The starting design was a nanobody (VHH) modelled against glutaredoxin 1 from Francisellaceae, and it sat on the target mainly through its CDR2 loop.

Target sequence: MKVKIYTRNGCPYCVWAKQWFEENNIAFDETIIDDYAQRSKFYDEMNQSGKVIFPISTVPQIFIDDEHIGGFTELKANADKILNKK

Starting design: EVQLVESGGGLVQPGRSLTLSCAASGFTFSSRLSGWYRQAPGKQRELVAAINRIGTFYIDSVRGRFTISRDNAKNSIYLQMNSLRPEDTALYYCARGVKNPRGKYTVLYWGQGTQVTVSS

The predicted pose of the binder on its target:
């Protein structure tokens, strides 16, 4: 399972998402985007890329095996399906 | 060449159900964006539901009432719409993504739309 998460410092939902992966013994790769302009550019590029399942404007943003899951809300909503993958 | 064919729209009374279908041809599936959008008169087109190989997403106004599903063998996606409301009245579009040869981004393709009208 390959996990990629995009975050910023000072983001409570980013912390909660990382904690969820840690509690489930799932390794992840994190890219921190603290600069507002770079983060805004990231959203625009992702929204035009076709890589996201829905338009994004916040962090965290989580990808599992290159499939976009979304933020913490979507992680929790899809948790059972994610934990059943090997 | 990519082609999308939507079907299943119609005129129904509030509280009834419809199933929308979208069959695609002209591309190979993998980890592609797939979804349903809708556009009501005088409104902008909005995402309704989306699906990939791992998860689904729904906007709040349809969560619990609509279910998106995918049949990879038939290269199709579906939208089961239960407990329909007048506010669901719109032209519904299937949207599919195609990865370009350079792999940098996926180009979304749209069908012509299928009309759903919910009227008492």
């Amino acid at each position: 399972m390959k996990v990629k998460i995009y975050t910023r410092n000072g983001c409570p939902y980013c912390v909660w998402a990382k904690q969820w992966f840690e509690e489930n013994n799932i390794a992840f790769d994190e890219t921190i985007i603290d600069d507002y302009a770079q983060r805004s550019k990231f959203y625009d590029e992702m929204n035009q890329s076709g890589k996201v399942i829905f338009p994004i404007s916040t962090v965290p943003q989580i990808f599992i095996d290159d499939e976009h899951i979304g933020g913490f809300t979507e992680l929790k909503a899809n948790a059972d399906k994610i934990l059943n993958k090997k | 060449e990519v082609q999308l064919v939507e079907s299943g729209g119609g005129l129904v009374q509030p509280g009834r159900s419809l199933t929308l279908s979208c069959a695609a041809s002209g591309f190979t599936f993998s980890s592609r964006l797939s979804g349903w959008y809708r556009q009501a008169p005088g409104k902008q087109r909005e995402l309704v539901a989306a699906i990939n190989r791992i998860g689904t997403f729904y906007i709040d106004s349809v969560r619990g009432r609509f279910t998106i599903s995918r049949d990879n063998a038939k290269n199709s996606i579906y939208l089961q719409m239960n407990s329909l409301r007048p506010e669901d009245t719109a032209l519904y579009y299937c949207a599919r993504g195609v990865k370009n040869p350079r792999g940098k981004y996926t180009v979304l393709y749209w069908g012509q739309g299928t009309q759903v009208t919910v009227s008492s």

Nothing here was tested at the bench: the structures and all changes in binding are computed predictions. Residues are numbered sequentially along each chain, without an antibody numbering scheme.

In CDR2, binder I54 lay against target I64, E67, I69 and K85. Binder R53 formed a salt bridge with target E67, while binder N52 touched target I53 and E67 and hydrogen-bonded to the backbone of H68. The backbone of binder T56 bonded to target N78. Nearby, binder L33 in CDR1 rested on target I53, and binder F57 and framework residue L47 met target F54.

## Candidate 1: L33->D and N52->Q

The mutations L33->D and N52->Q left predicted affinity about the same, so the starting design remained the current lead. Binder D33 gave up leucine's contact with target I53, while Q52 kept the contacts of the shorter amide. Binder R53 lost its salt bridge and packing with target E67, but the backbones of binder I54 and G55 gained hydrogen bonds to that glutamate. These changes may have offset one another.

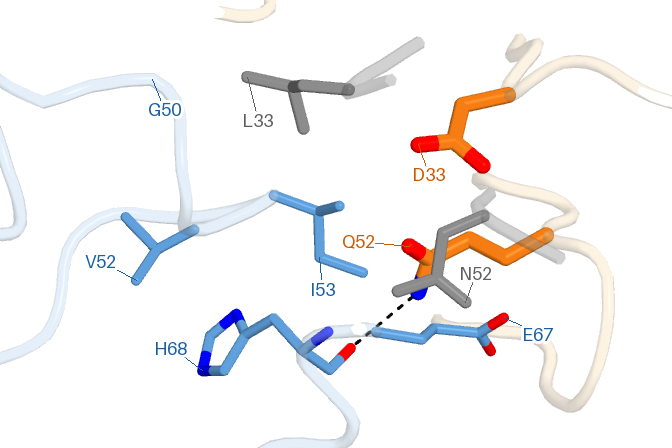
Binder N52->Q and L33->D, with old side chains in gray, new ones in orange, and target residues including I53, E67 and H68 in blue. Only one of the repeated predictions is pictured each time, with dashes for its possible hydrogen bonds; the description keeps to bonds found in a majority of the models.

## Candidate 2: R53->K

R53->K made no appreciable difference to predicted binding and was not kept. Lysine still lay against target E67 but lacked arginine's salt bridge. That particular bridge therefore seemed dispensable, at least with a long, positive side chain still in place.

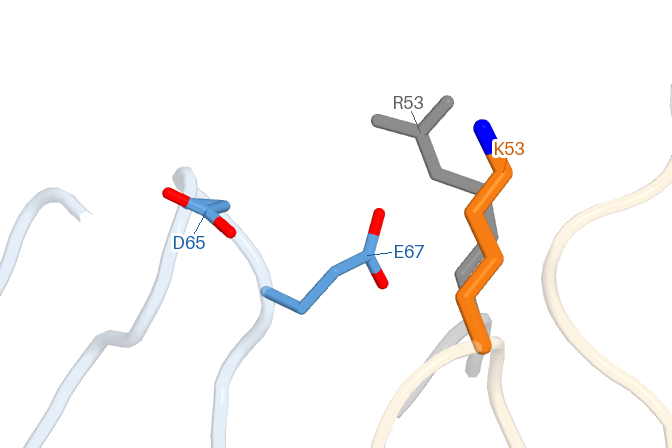
Binder R53->K beside target D65 and E67.

## Candidate 3: F57->Y and T106->S

With F57->Y and T106->S, the nanobody was predicted to bind more tightly, and it became the current lead. Binder Y57 kept the contact with target F54 and added I53 and E74. Tyrosine plausibly suited this mixed surface by offering a ring to the hydrophobic residues and a polar tip near the glutamate. In CDR3, S106 grazed target G50, where threonine had made no lasting contact. Neither mutation was tried alone, so the credit could not be divided.

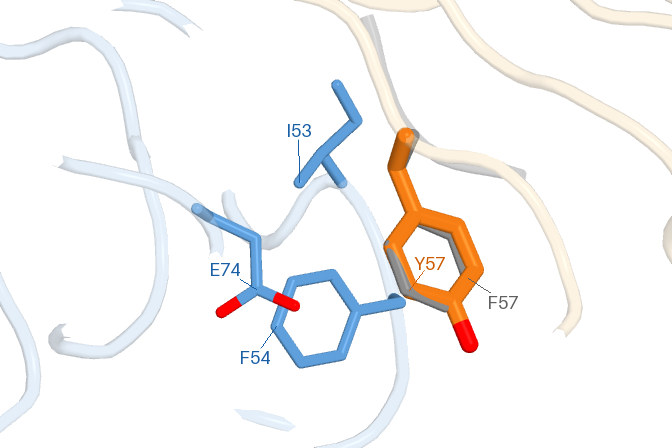
Binder F57->Y with target I53, F54 and E74.

## Candidate 4: G97->P

G97->P in CDR3 brought a predicted gain and was carried forward. Neither glycine nor proline made steady contact with the target at this stage, although the backbone of binder R53 gained a hydrogen bond to target E67. Proline restricts a backbone that glycine leaves flexible, so it may have steadied the loop, but its own contacts did not explain the gain.

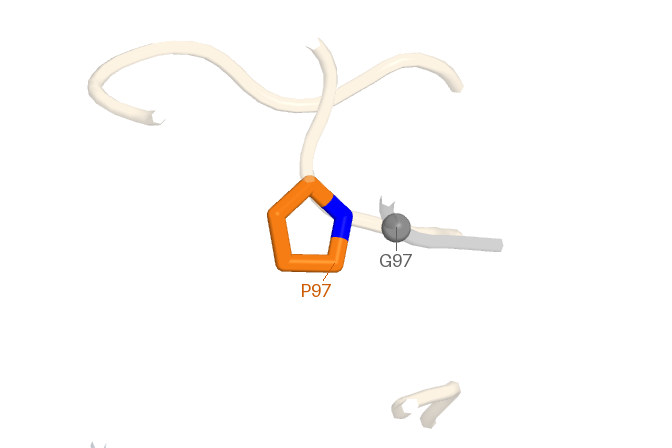
Binder G97->P, with no target residue near enough to be drawn.

## Candidate 5: L33->S and I54->F

The candidate carrying L33->S and I54->F was expected to be a weaker binder than the current lead. Binder S33 lost the packing on target I53 and only brushed G50 and K51. Binder F54 retained target I64, E67 and I69 but exchanged K85 for N78 and K81. The nanobody shifted, gaining a salt bridge from R53 to target D65 while losing the links from binder L47 to target F54 and from binder T56 to target N78. The larger ring may have forced this move.

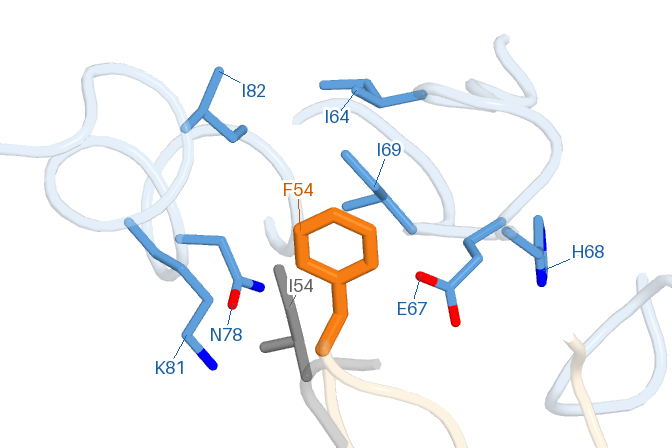
Binder I54->F near target I64, E67, I69, N78 and K81, with the old binder laid onto the new pose.

## Candidate 6: L33->Y and Y57->L

Combining L33->Y with Y57->L caused a large predicted loss. No reliable bound arrangement emerged, so new contacts could not be read. Both binder positions had touched target I53, and adding a ring at one while removing a ring from the other may have spoiled the fit around it.

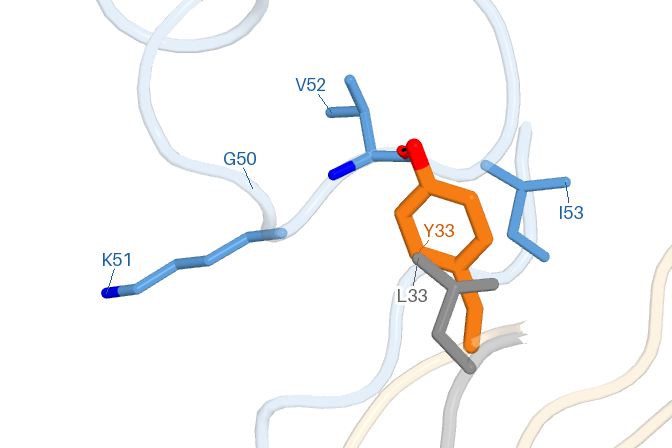
Binder L33->Y alongside target G50, K51, V52 and I53.

## Candidate 7: I51->W and N52->Y

After I51->W and N52->Y, predicted affinity was far lower, and the nanobody could not be placed with confidence. Binder I51 had only skimmed target I53, but N52 had sat against target I53 and E67 while bonding to the H68 backbone. Tyrosine probably could not reproduce that compact amide's geometry, though the tryptophan may also have interfered.

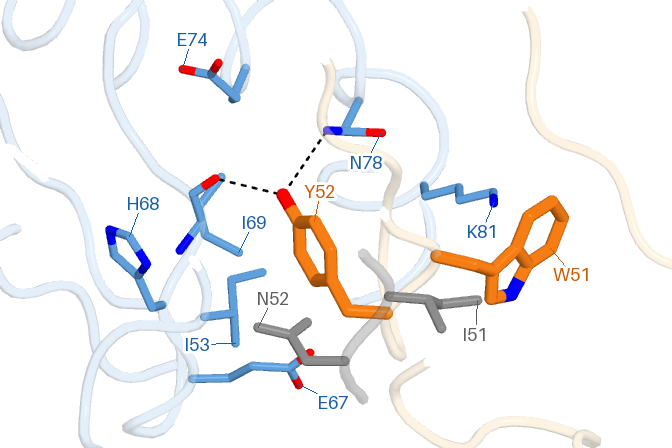
Binder N52->Y and I51->W with target residues including I53, E67, H68 and I69.

## Candidate 8: I54->Y and T56->I

I54->Y with T56->I was predicted to bind much more weakly. Like phenylalanine before it, binder Y54 reached target N78 and K81 instead of K85, and the nanobody moved. Its backbone bonded to target N78, while binder I56 lost that bond and only grazed target I53. Binder R53 left target E67 for a salt bridge with D65. The similar shift suggested that a ring at position 54 displaced CDR2.

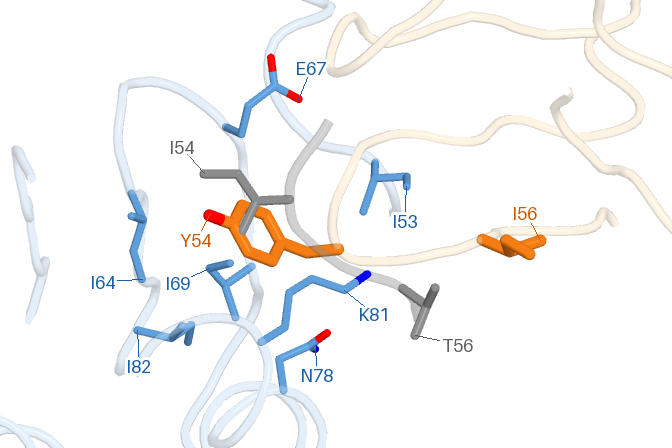
Binder I54->Y and T56->I amid target residues including I53, I64, E67, I69 and N78.

## Candidate 9: I51->Y and Y57->F

Pairing I51->Y with the reversion Y57->F lowered predicted affinity. Binder Y51 lost isoleucine's faint touch on target I53. Binder F57 kept target I53 and E74 but traded F54 for I69 and N78. Binder N52 also came off target I53, and binder R53 lost its backbone bond to target E67. This was consistent with a preference for tyrosine at 57, without isolating it.

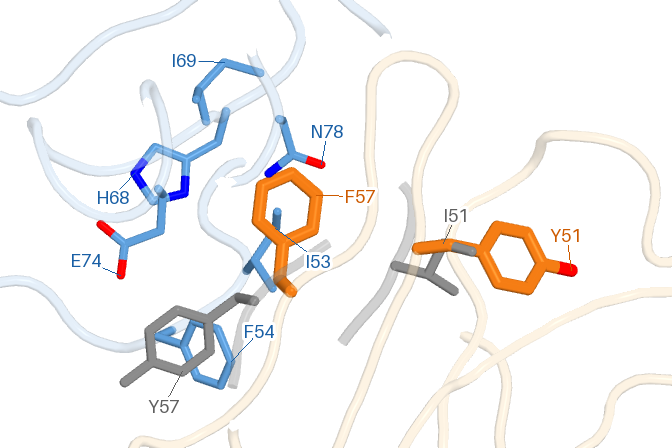
Binder Y57->F and I51->Y near target I53, F54, I69, E74 and N78.

## Candidate 10: I54->L and G55->K

I54->L and G55->K produced a steep predicted loss, with no dependable model of the complex. In the current lead, binder I54 lay against target I64 and I69, and G55 lightly touched target I53 and N78. Leucine branches differently from isoleucine, and lysine adds bulk and charge while limiting backbone freedom. Either could have disturbed the loop.

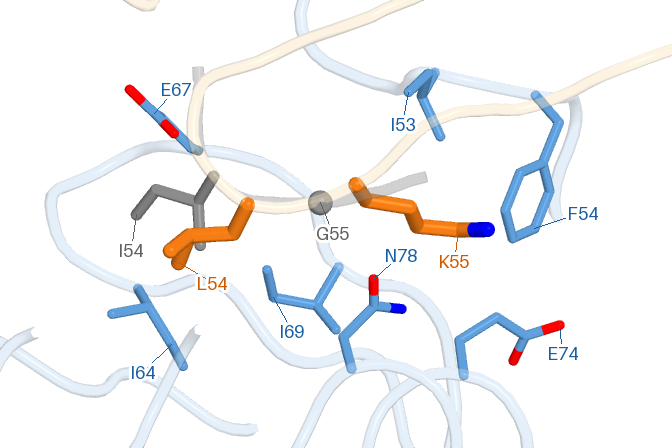
Binder I54->L and G55->K with target residues including I53, I64, I69 and N78.

## Candidate 11: Y57->L

Y57->L alone was expected to give a far weaker binder. Tyrosine had spanned target I53, F54 and E74, whereas leucine yielded no trustworthy placement. Hydrophobicity was apparently insufficient here without a ring's reach and flat face. This mutation could also have accounted for the loss in candidate 6.

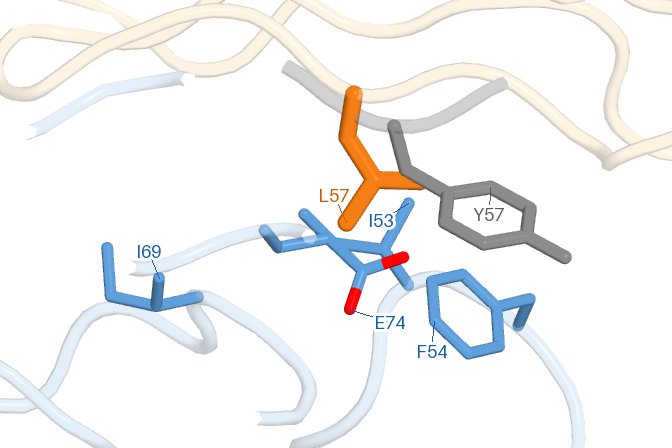
Binder Y57->L beside target I53, F54, I69 and E74.

## Candidate 12: N52->Y and R53->N

With N52->Y and R53->N, predicted affinity fell sharply and the binding geometry became uncertain. In the current lead, binder R53 engaged target E67 through both side chain and backbone and bonded to the backbone of target D65. Asparagine lacked its length and charge. However, N52->Y also removed the amide that bonded to target H68, so neither mutation could be singled out.

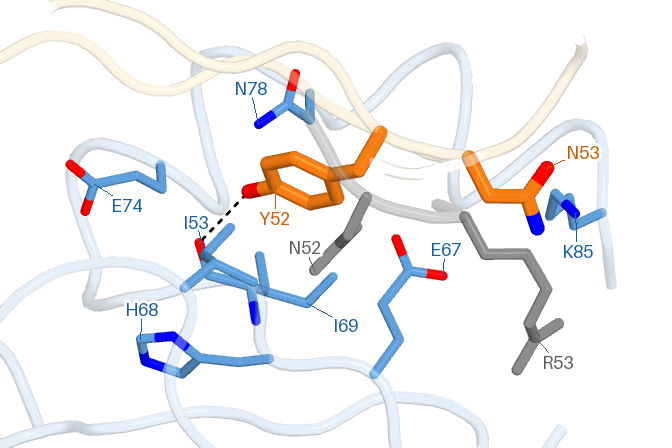
Binder N52->Y and R53->N near target residues including I53, E67, H68 and K85.

## Candidate 13: R53->S and Y57->N

The pair R53->S and Y57->N was predicted to bind far more weakly, and no reliable complex was obtained. Small polar residues replaced both the arginine at target E67 and the ring at target I53 and F54. Given candidate 11, losing the ring may have been enough.

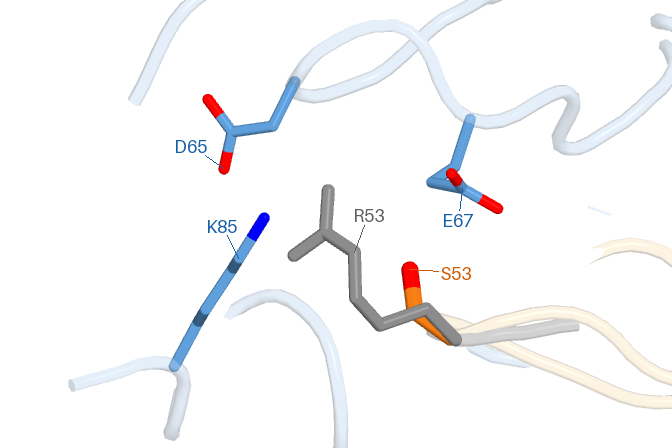
Binder R53->S with target D65, E67 and K85.

## Candidate 14: I51->Y and Y105->N

I51->Y together with Y105->N raised predicted affinity, and both mutations entered the current lead. Binder Y105 had only skimmed target Q48, S49 and G50, whereas N105 settled against Q48. Binder Y51 touched target I53 as lightly as isoleucine had, and binder N52 lost its packing there. The smaller residue at 105 may have let CDR3 sit more comfortably, but its effect was not separated from that of Y51.

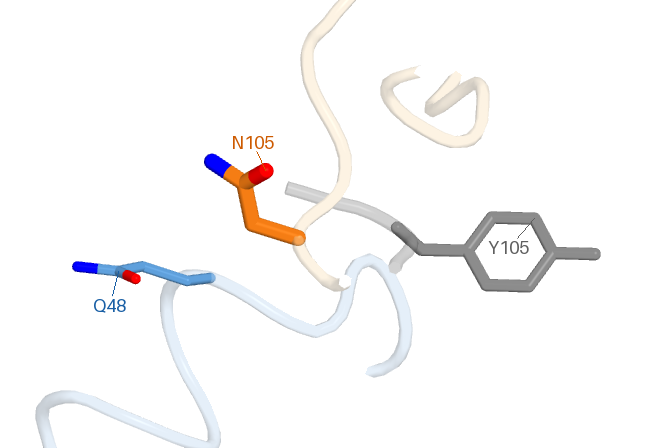
Binder Y105->N beside target Q48, with the old binder laid onto the new pose.

## Candidate 15: L33->F

The single mutation L33->F gave a large predicted loss. In the current lead, binder L33 rested on target K51 and I53, but with phenylalanine the nanobody had no well-defined position. Since both residues are hydrophobic, the likely difficulty was the ring's size and rigidity.

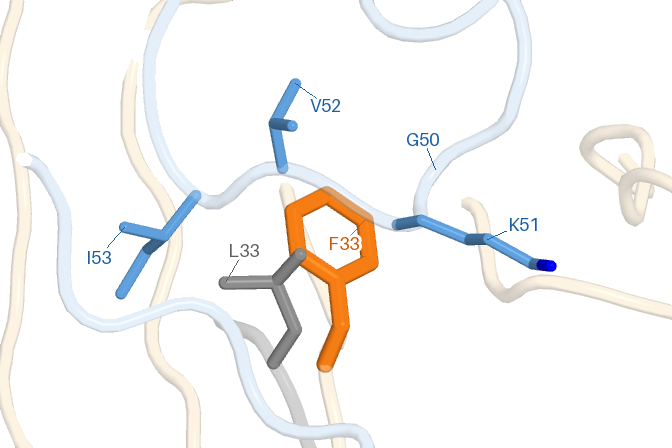
Binder L33->F next to target G50, K51, V52 and I53.

## Candidate 16: L33->S and S106->V

L33->S with S106->V was expected to be a much weaker binder. Binder S33 lost target K51 and scarcely reached I53. Binder V106 kept a backbone bond with target Q48 and lay against S49 and G50, but could not make serine's hydrogen bond to the S49 backbone. Binder Y57 came off target I53, binder P97 lost a contact it had by then made with target G50, and binder R53 lost its backbone bond to target E67. Both mutations may have contributed.

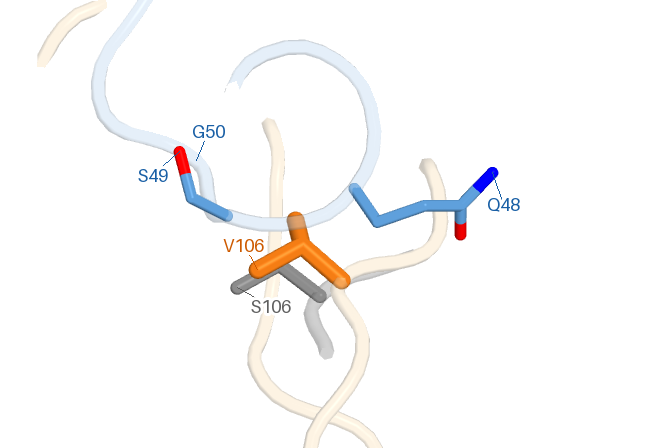
Binder S106->V with target Q48, S49 and G50.

## Candidate 17: I54->F and K99->Y

For I54->F plus K99->Y, predicted affinity was much lower than for the current lead. Binder F54 kept target I69 but left I64, E67 and K85 for N78 and K81. Binder Y99 just brushed target D66, where lysine had made no stable contact. The nanobody shifted, and its N52 and R53 lost some of their hold on target E67. New links to target D65 apparently did not compensate.

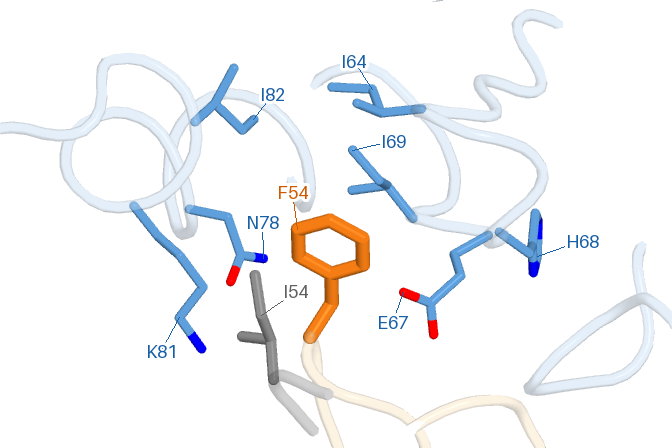
Binder I54->F near target I64, E67, I69, N78 and K81, with the old binder superposed on the new pose.

## The best design and what the target favored

Candidate 14 ranked highest and was predicted to bind far more tightly than the starting design, with a confidently modelled interface. It carried I51->Y, F57->Y, G97->P, Y105->N and T106->S.

Final design: EVQLVESGGGLVQPGRSLTLSCAASGFTFSSRLSGWYRQAPGKQRELVAAYNRIGTYYIDSVRGRFTISRDNAKNSIYLQMNSLRPEDTALYYCARPVKNPRGKNSVLYWGQGTQVTVSS

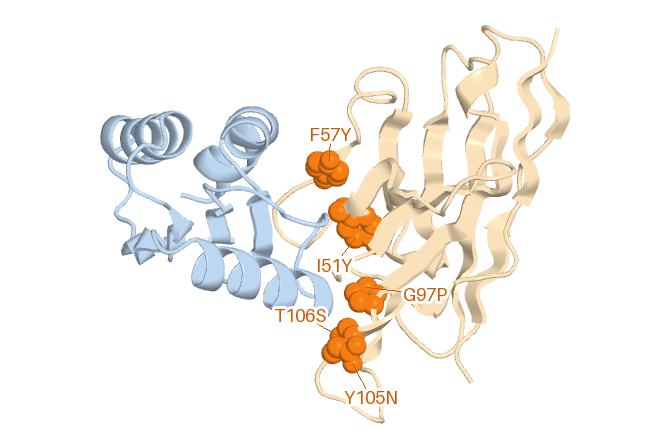
The whole final complex, with the target in pale blue, the binder in pale orange and side chains that differ from the start as orange spheres.

The predictions favored an interface centred on CDR2. Binder position 57 called for an aromatic ring, preferably tyrosine, across target I53, F54 and E74. Isoleucine at binder 54 suited target I64 and I69. An amide at binder 52 bonded to the target H68 backbone, and a long positive residue at binder 53, arginine or in one early comparison lysine, lay against target E67. Binder L47, A50 and the T56 backbone supported this core.

Around it, the predictions favored leucine at binder 33 against target K51 and I53, although aspartate was tolerated early alongside N52->Q. In CDR3 they favored proline at 97 and small polar residues at 105 and 106, facing target Q48 to G50.

The clearest changes to avoid, each shown by a single mutation, were phenylalanine at binder 33 and leucine at binder 57. Rings at binder 52 or 54 and serine at 33 also accompanied predicted losses whenever tried, though always beside a second mutation.